The site on the Tol-Pal system protein YbgF, from a Gemmatimonadota bacterium, poses a problem of mixed chemistry. Its helices present methionine and leucine side chains among polar and charged groups, so a binder must cover the nonpolar surface without stranding those groups away from water. The binder here is a helical miniprotein of 64 residues.

Target sequence, possibly a single domain: MDTSRGGAGVPVGPSGNPAGPGPEQMYDLAYQQYRASRYGTARLGFREFLRLFPTNERAPDALYFIGESLAGENADSAAAVYQQVVKTYPTSPRAPAALYKLGFLAEQRGNKAGARTYYARVIADYPRAPEANLARDKLQRLGR

Starting binder: MSKKDKEKEKLREALRKLLKAAKDLGLKELVKNLKELLKKNDDPEDIEFLIEFVKIMIKEVIKS

Predicted structure:
């Protein structure tokens, strides 16, 4: 499974020195919380980052990690966030990642029809993304 | 009263002051969301994060 971070061009690490501009600092602080598995504060930090800096280059990453922070504790909320990644940032590498995660969540919840739909969308909309190969494999294992 | 309890209360008071300043600057939704998070979260590391995060947000709002 290629769910490695879409971290090419990873931002300056948490608490980097010299400190970047304020938006980068806010992103880094939320990311540190996510890395520490402090998902409540991570989500809050990423949401406020997005509210203040909706067009920042890290906006797709911030929204994606909100979904990741929810995935283990509130699947419905995580799914809603992943759908927002795809809708809001369709050209980001996070879009095919989020779409694949929607398929995976649907599969874990026993919704095979929904899972097939999401995996088919990864293939159709992002055929060159690494997730397209994973989606093809998933569809074969789910049948049809 | 333990030393850790005194430090935790100092952190909470510092955060409350910062939240008042943030509210006065128009960050009402942030303040509401943080207060809801804090109702059941007294982990000092989370409170320290919120303090630093709100300070940066205030600086960004004043700068713009």
């Amino acid at each position: 499974m290629d769910t490695s971070r879409g971290g090419a061009g990873v931002p300056v690490g948490p608490s980097g020195n010299p400190a970047g501009p304020g938006p980068e600092q806010m992103y880094d602080l939320a990311y540190q919380q996510y890395r520490a598995s402090r998902y409540g504060t991570a989500r809050l930090g990423f949401r406020e980052f997005l509210r203040l800096f909706p067009t920042n280059e890290r906006a797709p990453d911030a929204l994606y990690f909100i979904g990741e922070s929810l995935a283990g504790e509130n699947a419905d909320s995580a799914a809603a966030v992943y759908q927002q990644v795809v809708k809001t940032y369709p050209t980001s590498p996070r879009a095919p990642a989020a779409l694949y995660k929607l398929g995976f969540l649907a599969e874990q919840r026993g919704n095979k029809a929904g899972a097939r739909t999401y995996y088919a969308r990864v293939i159709a909309d992002y055929p060159r993304a690494p997730e397209a190969n994973l989606a093809r494999d998933k569809l074969q294992r789910l049948g049809r | 009263m333990s030393k850790k309890d005194k430090e935790k209360e100092k952190l909470r008071e510092a955060l409350r002051k910062l939240l008042k300043a943030a509210k006065d600057l128009g960050l009402k939704e942030l303040v509401k969301n943080l207060k809801e998070l804090l109702k059941k979260n007294d982990d000092p590391e989370d409170i320290e994060f919120l303090i630093e995060f709100v300070k940066i947000m205030i600086k960004e709002v004043i700068k713009s």

All structures and binding changes are computed, not measured. Each round is compared with the parent sequence, the best design up to that point, and mutations always refer to the binder.

## Round 1

The binder is altered by I56->L. Its predicted grip on the target tightens greatly. In the third helix, I56 lies against target Q25 and M26, and leucine keeps these while reaching L29. Binder D46 gains a hydrogen bond to target T41, and binder F49 and L50 add packing. Leucine branches farther from the backbone than isoleucine, which may suit this nonpolar patch. The mutation is carried forward.

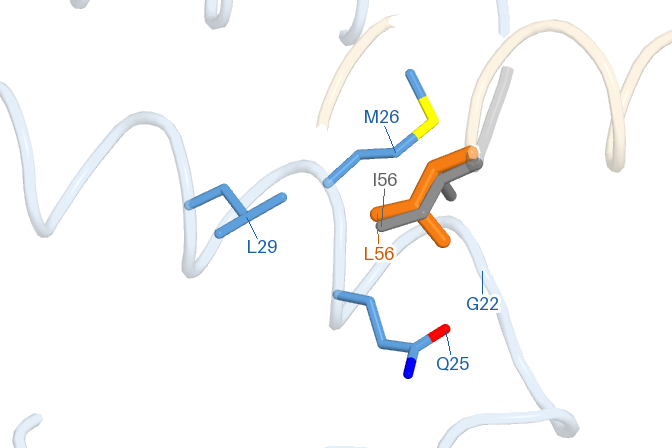
I56->L beside target Q25, M26 and L29, with the old side chain gray, the new one orange and target residues blue. Dashes in these pictures mark polar contacts in a single prediction; the text follows the consensus of the predictions, so the two can differ.

## Round 2

For predicted binding, E60->H is inconsequential. Near the end of the third helix, glutamate touches target F53, whereas histidine also meets M26 and L52. Binder L56 and K59 pick up target P21. The added contacts bring no evident benefit, and the parent sequence stays.

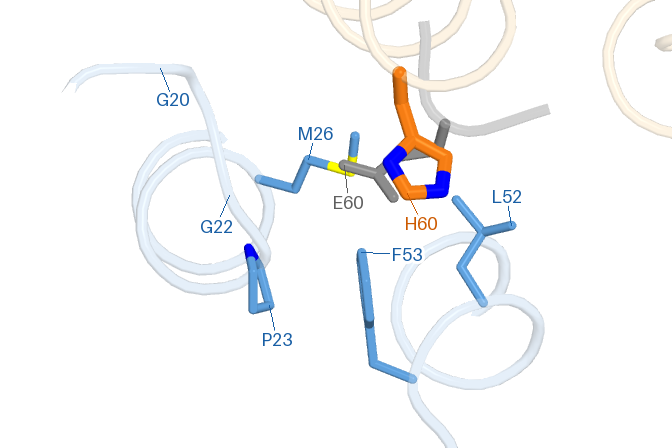
E60->H with target M26, L52 and F53.

## Round 3

The outcome of M57->V is a predicted gain in binding. The smaller valine retains target M26 and L52 but gives up E48. Binder E60 reaches target M26, while binder D46 loses its hydrogen bond to T41 and binder L56 leaves L29. These contacts do not explain the gain, although a less flexible side chain may cost less to immobilize. V57 joins the parent sequence.

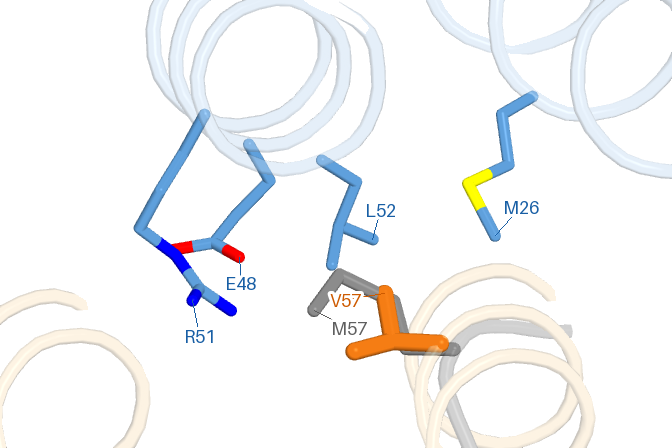
M57->V with target M26, E48 and L52.

## Round 4

With L30->F + E45->Q + F53->L, the modelled association improves. In the second helix, F30 rests on target E48 as leucine did. Q45 replaces a salt bridge to target R38 with a hydrogen bond. L53 keeps target M26 and G45, trading L29 and E48 for L44. Binder D46 now hydrogen-bonds to target Q33 and T41, suggesting a better seated third helix. No single mutation can be credited, and all three are retained.

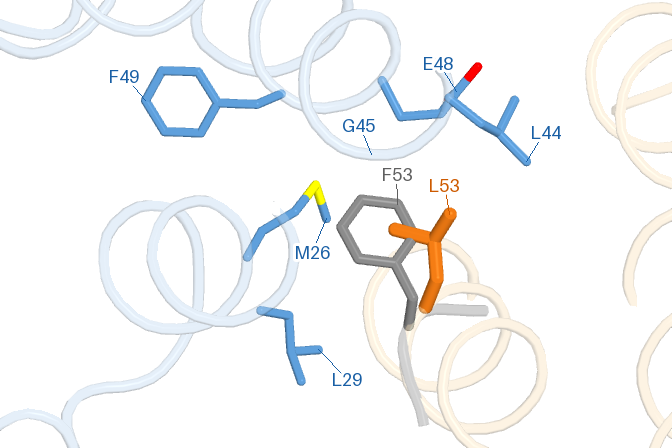
F53->L with target M26, L29, L44, G45 and E48.

## Round 5

Following Q45->G, the complex shows impaired predicted binding. Glutamine, early in the third helix, hydrogen-bonds to target R38 and packs against it, while glycine only grazes Q33 and R38. The lost side chain and glycine's low helix propensity may matter in this particular background. The parent sequence is kept.

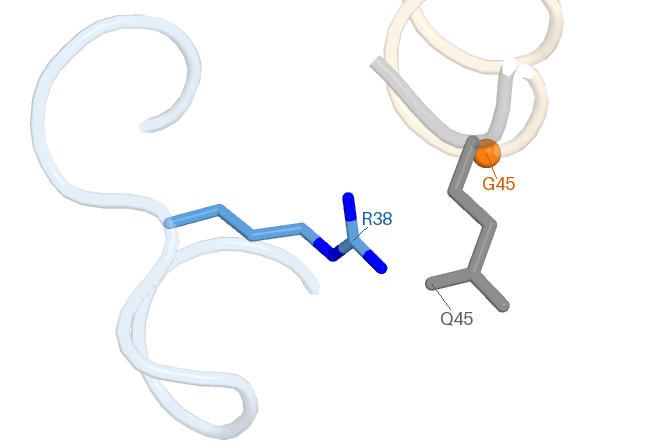
Q45->G beside target R38.

## Round 6

The binder is altered by F49->Q + E52->F + V57->M. Its predicted grip loosens sharply, and it cannot be placed reliably on the target. In the parent sequence, F49 covers target L29, Q33 and T41, E52 touches L29, and V57 meets E48 and L52. Replacing a central aromatic ring with an amide is a plausible cause, but it is not isolated. The variant is dropped.

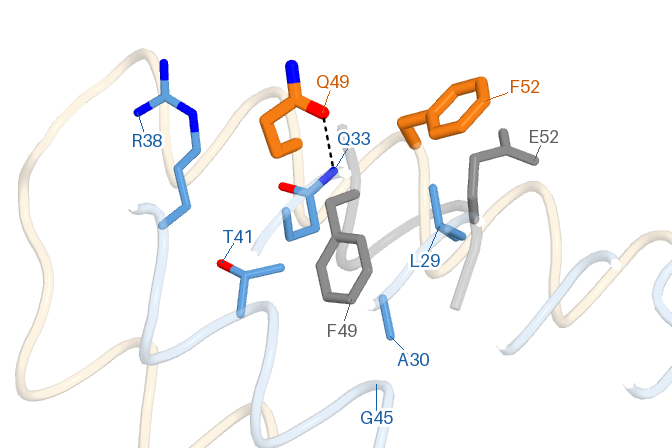
F49->Q + E52->F with target L29, Q33, R38 and T41.

## Round 7

L34->F + Q45->L + D46->E is predicted to be very harmful, leaving the binding geometry uncertain. Before mutation, L34 touches target L44, Q45 hydrogen-bonds to R38, and D46 combines a salt bridge to R38 with hydrogen bonds to Q33 and T41. Leucine lacks glutamine's polar group, and glutamate may be too long for aspartate's network. None of the mutations is kept.

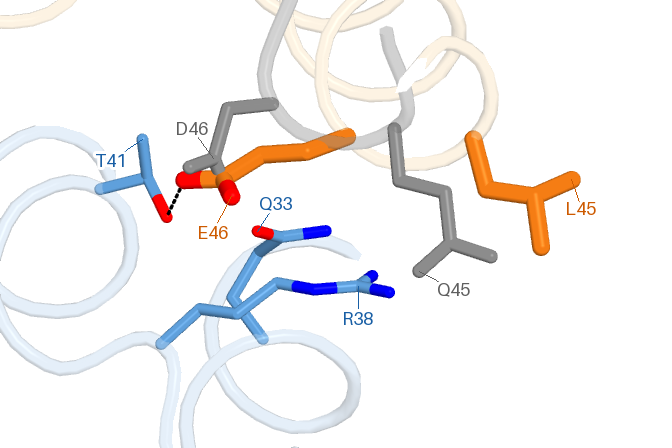
D46->E + Q45->L with target Q33, R38 and T41.

## Round 8

The outcome of L37->P + E60->Y is a large predicted loss of binding. L37 packs against target G40, T41 and L44, but proline reaches only L44. Tyrosine at 60 keeps target F53 and loses L52. Proline lacks a backbone NH and may also distort the second helix, though the two effects are not separated. The parent sequence stands.

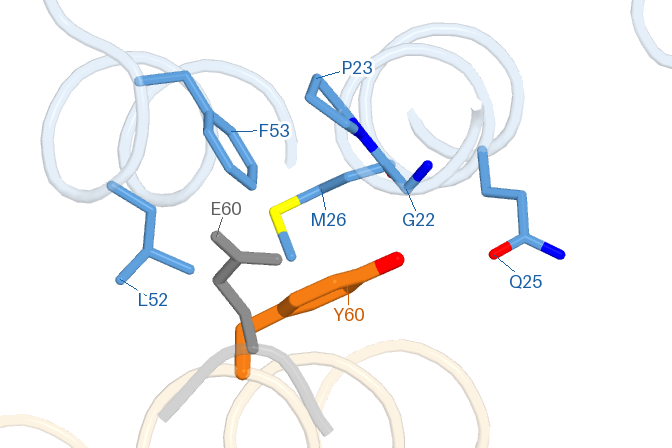
E60->Y with target M26, L52 and F53.

## Round 9

With F30->E + D43->Y + L53->Y, the computed association deteriorates severely, and no dependable arrangement emerges. Glutamate at 30 would face the like charge of target E48. Tyrosine at loop position 43 cannot keep the salt bridge to target R38, and at 53 it may crowd target L44 and G45. Any of these could contribute, and the variant is discarded.

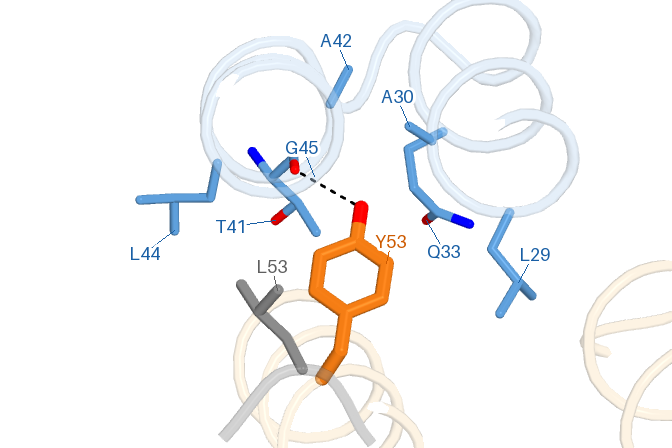
L53->Y with target L29, T41, L44 and G45.

## Round 10

Following D46->S + E52->K + L53->A, predicted binding is badly impaired, with the binder's position unresolved. Serine removes the charge that pairs with target R38, lysine reverses the charge beside target L29, and alanine offers little to cover target M26 and L44. Polar and nonpolar anchoring may both suffer. The parent sequence is unchanged.

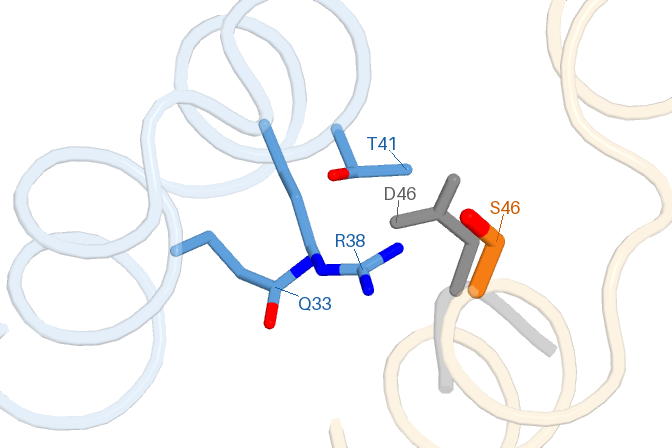
D46->S with target Q33, R38 and T41, the variant laid onto the earlier design's pose.

## Round 11

The binder is altered by L34->V + V61->K. Its predicted grip tightens. Valine at 34 merely brushes target L44, against which leucine packed, and neither residue at 61 makes a lasting target contact. The contacts therefore do not account for the improvement. Both mutations are carried forward.

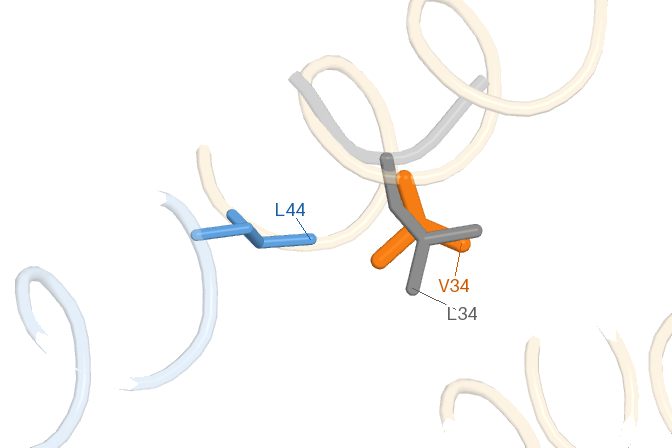
L34->V beside target L44.

## Round 12

Q45->G + V54->S + E60->H makes little difference to predicted binding. Glycine gives up the hydrogen bond to target R38, position 54 stays off the interface, and histidine adds target P21 to L52 and F53. Binder D46, F49 and L50 gain packing on target R38, A30 and T41, respectively, perhaps offsetting the loss. The parent sequence remains.

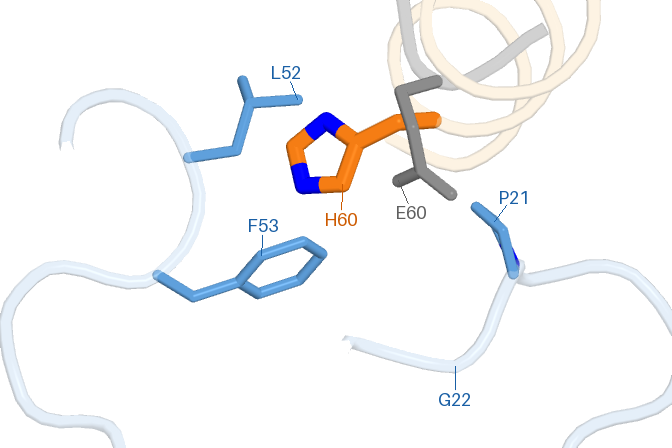
E60->H with target P21, L52 and F53.

## Round 13

The outcome of L19->I + Q45->G + E52->T is a predicted loss of binding. Position 19, in the first helix, has no stable target contact, and threonine at 52 still touches target L29. Glycine again forfeits the hydrogen bond to target R38, this time without new packing elsewhere. Glycine and threonine together may destabilize the third helix, but the cause is unresolved. The variant is not retained.

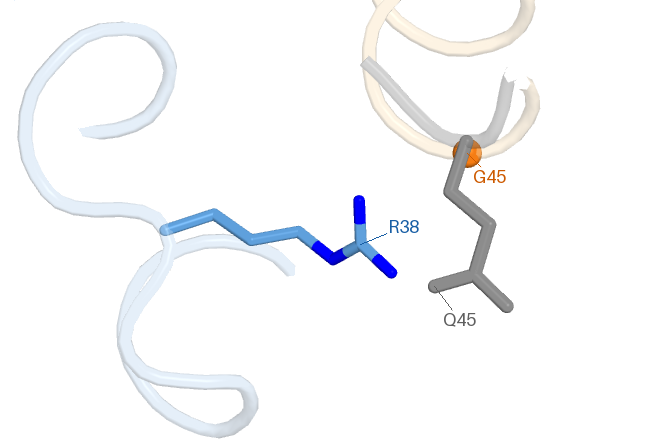
Q45->G next to target R38.

## Round 14

With L56->Q, the modelled association deteriorates. Glutamine keeps target Q25 but loses M26 and L29. Consistent with round 1, this patch appears to favor a nonpolar side chain that spans the methionine and leucine. L56 is kept.

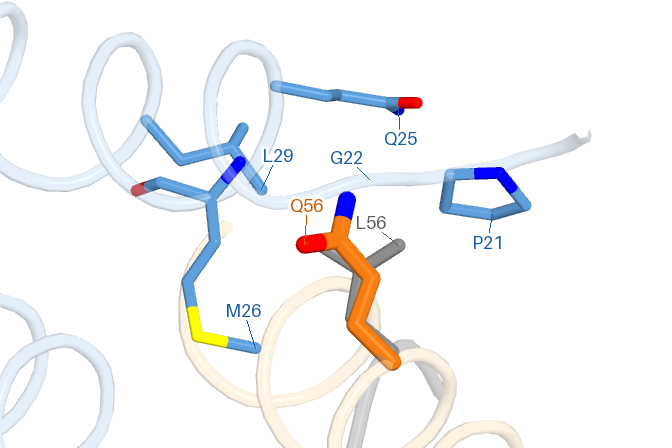
L56->Q with target Q25, M26 and L29.

## Round 15

Following Q45->G, the complex shows essentially unchanged predicted binding. The hydrogen bond to target R38 disappears, as does binder D46's salt bridge, but the extra packing seen in round 12 returns. The same mutation was unfavorable in round 5, before V34 and K61 were present, so glutamine's contribution seems to depend on context. The parent sequence stays.

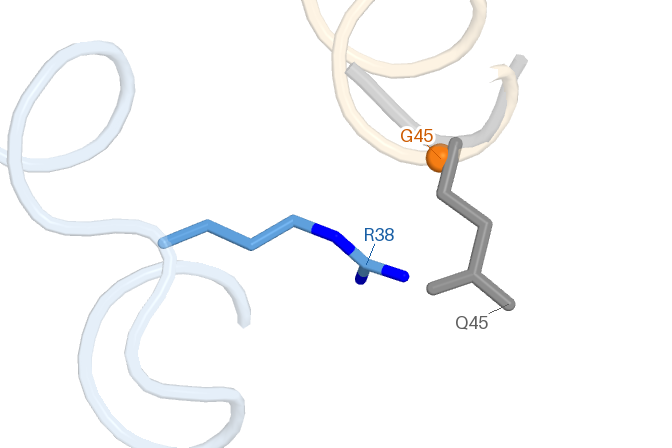
Q45->G alongside target R38.

## Round 16

The binder is altered by L37->F + F49->L. Its predicted grip loosens greatly. F37 retains target G40, T41 and L44, whereas L49 loses L29 and T41, keeps Q33 and gains R38. Despite new packing by binder L50, binder D46 loses its hydrogen bonds and binder L53 shifts from target M26 to L29. This suggests a displaced third helix, caused by either mutation or both. Neither is kept.

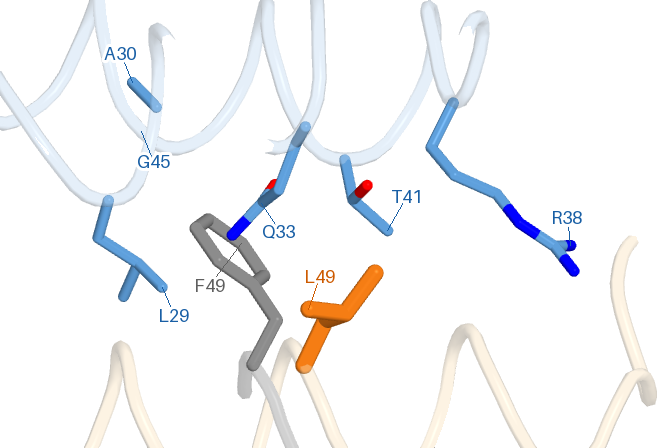
F49->L with target L29, Q33, R38 and T41.

## What the target favors

The best design comes from round 11 and carries L30->F + L34->V + E45->Q + F53->L + I56->L + M57->V + V61->K. Its interface is modelled with confidence, and its predicted binding is far better than that of the starting binder.

Final binder: MSKKDKEKEKLREALRKLLKAAKDLGLKEFVKNVKELLKKNDDPQDIEFLIELVKLVIKEKIKS

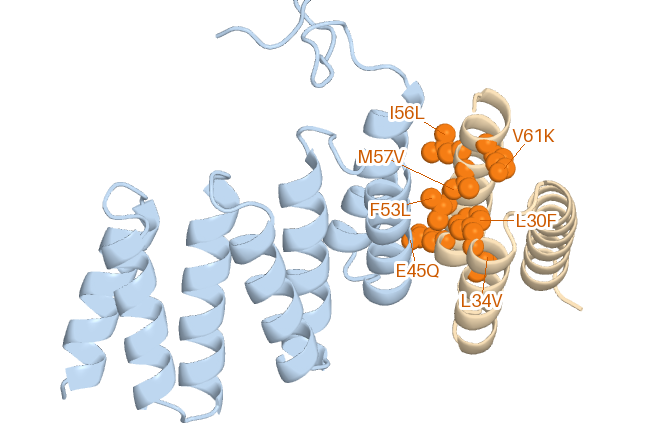
The final complex, with the target pale blue, the binder pale orange and side chains that differ from the start as orange spheres.

The predictions favor a nonpolar face on the binder's third helix. The clearest evidence is for leucine at 56, over target M26 and L29, and for valine rather than methionine at 57. The best design also places F49 across target L29, Q33 and T41, and L53 against M26, L44 and G45. From the second helix, L37 covers target G40, T41 and L44, and F30 rests on E48.

Beside this face, the predictions favor acidic partners for target R38 at binder positions 43 and 46, with the short D46 also hydrogen-bonding to target Q33 and T41. Binder Q45 supports this network but is sometimes dispensable, and position 60 accepts glutamate or histidine.

The predictions argue against glutamine at 56. Also best avoided, though tested only in combinations, are replacing F49 or D46, losing the charge at 43, proline or phenylalanine at 37, glutamate at 30, and tyrosine or alanine at 53.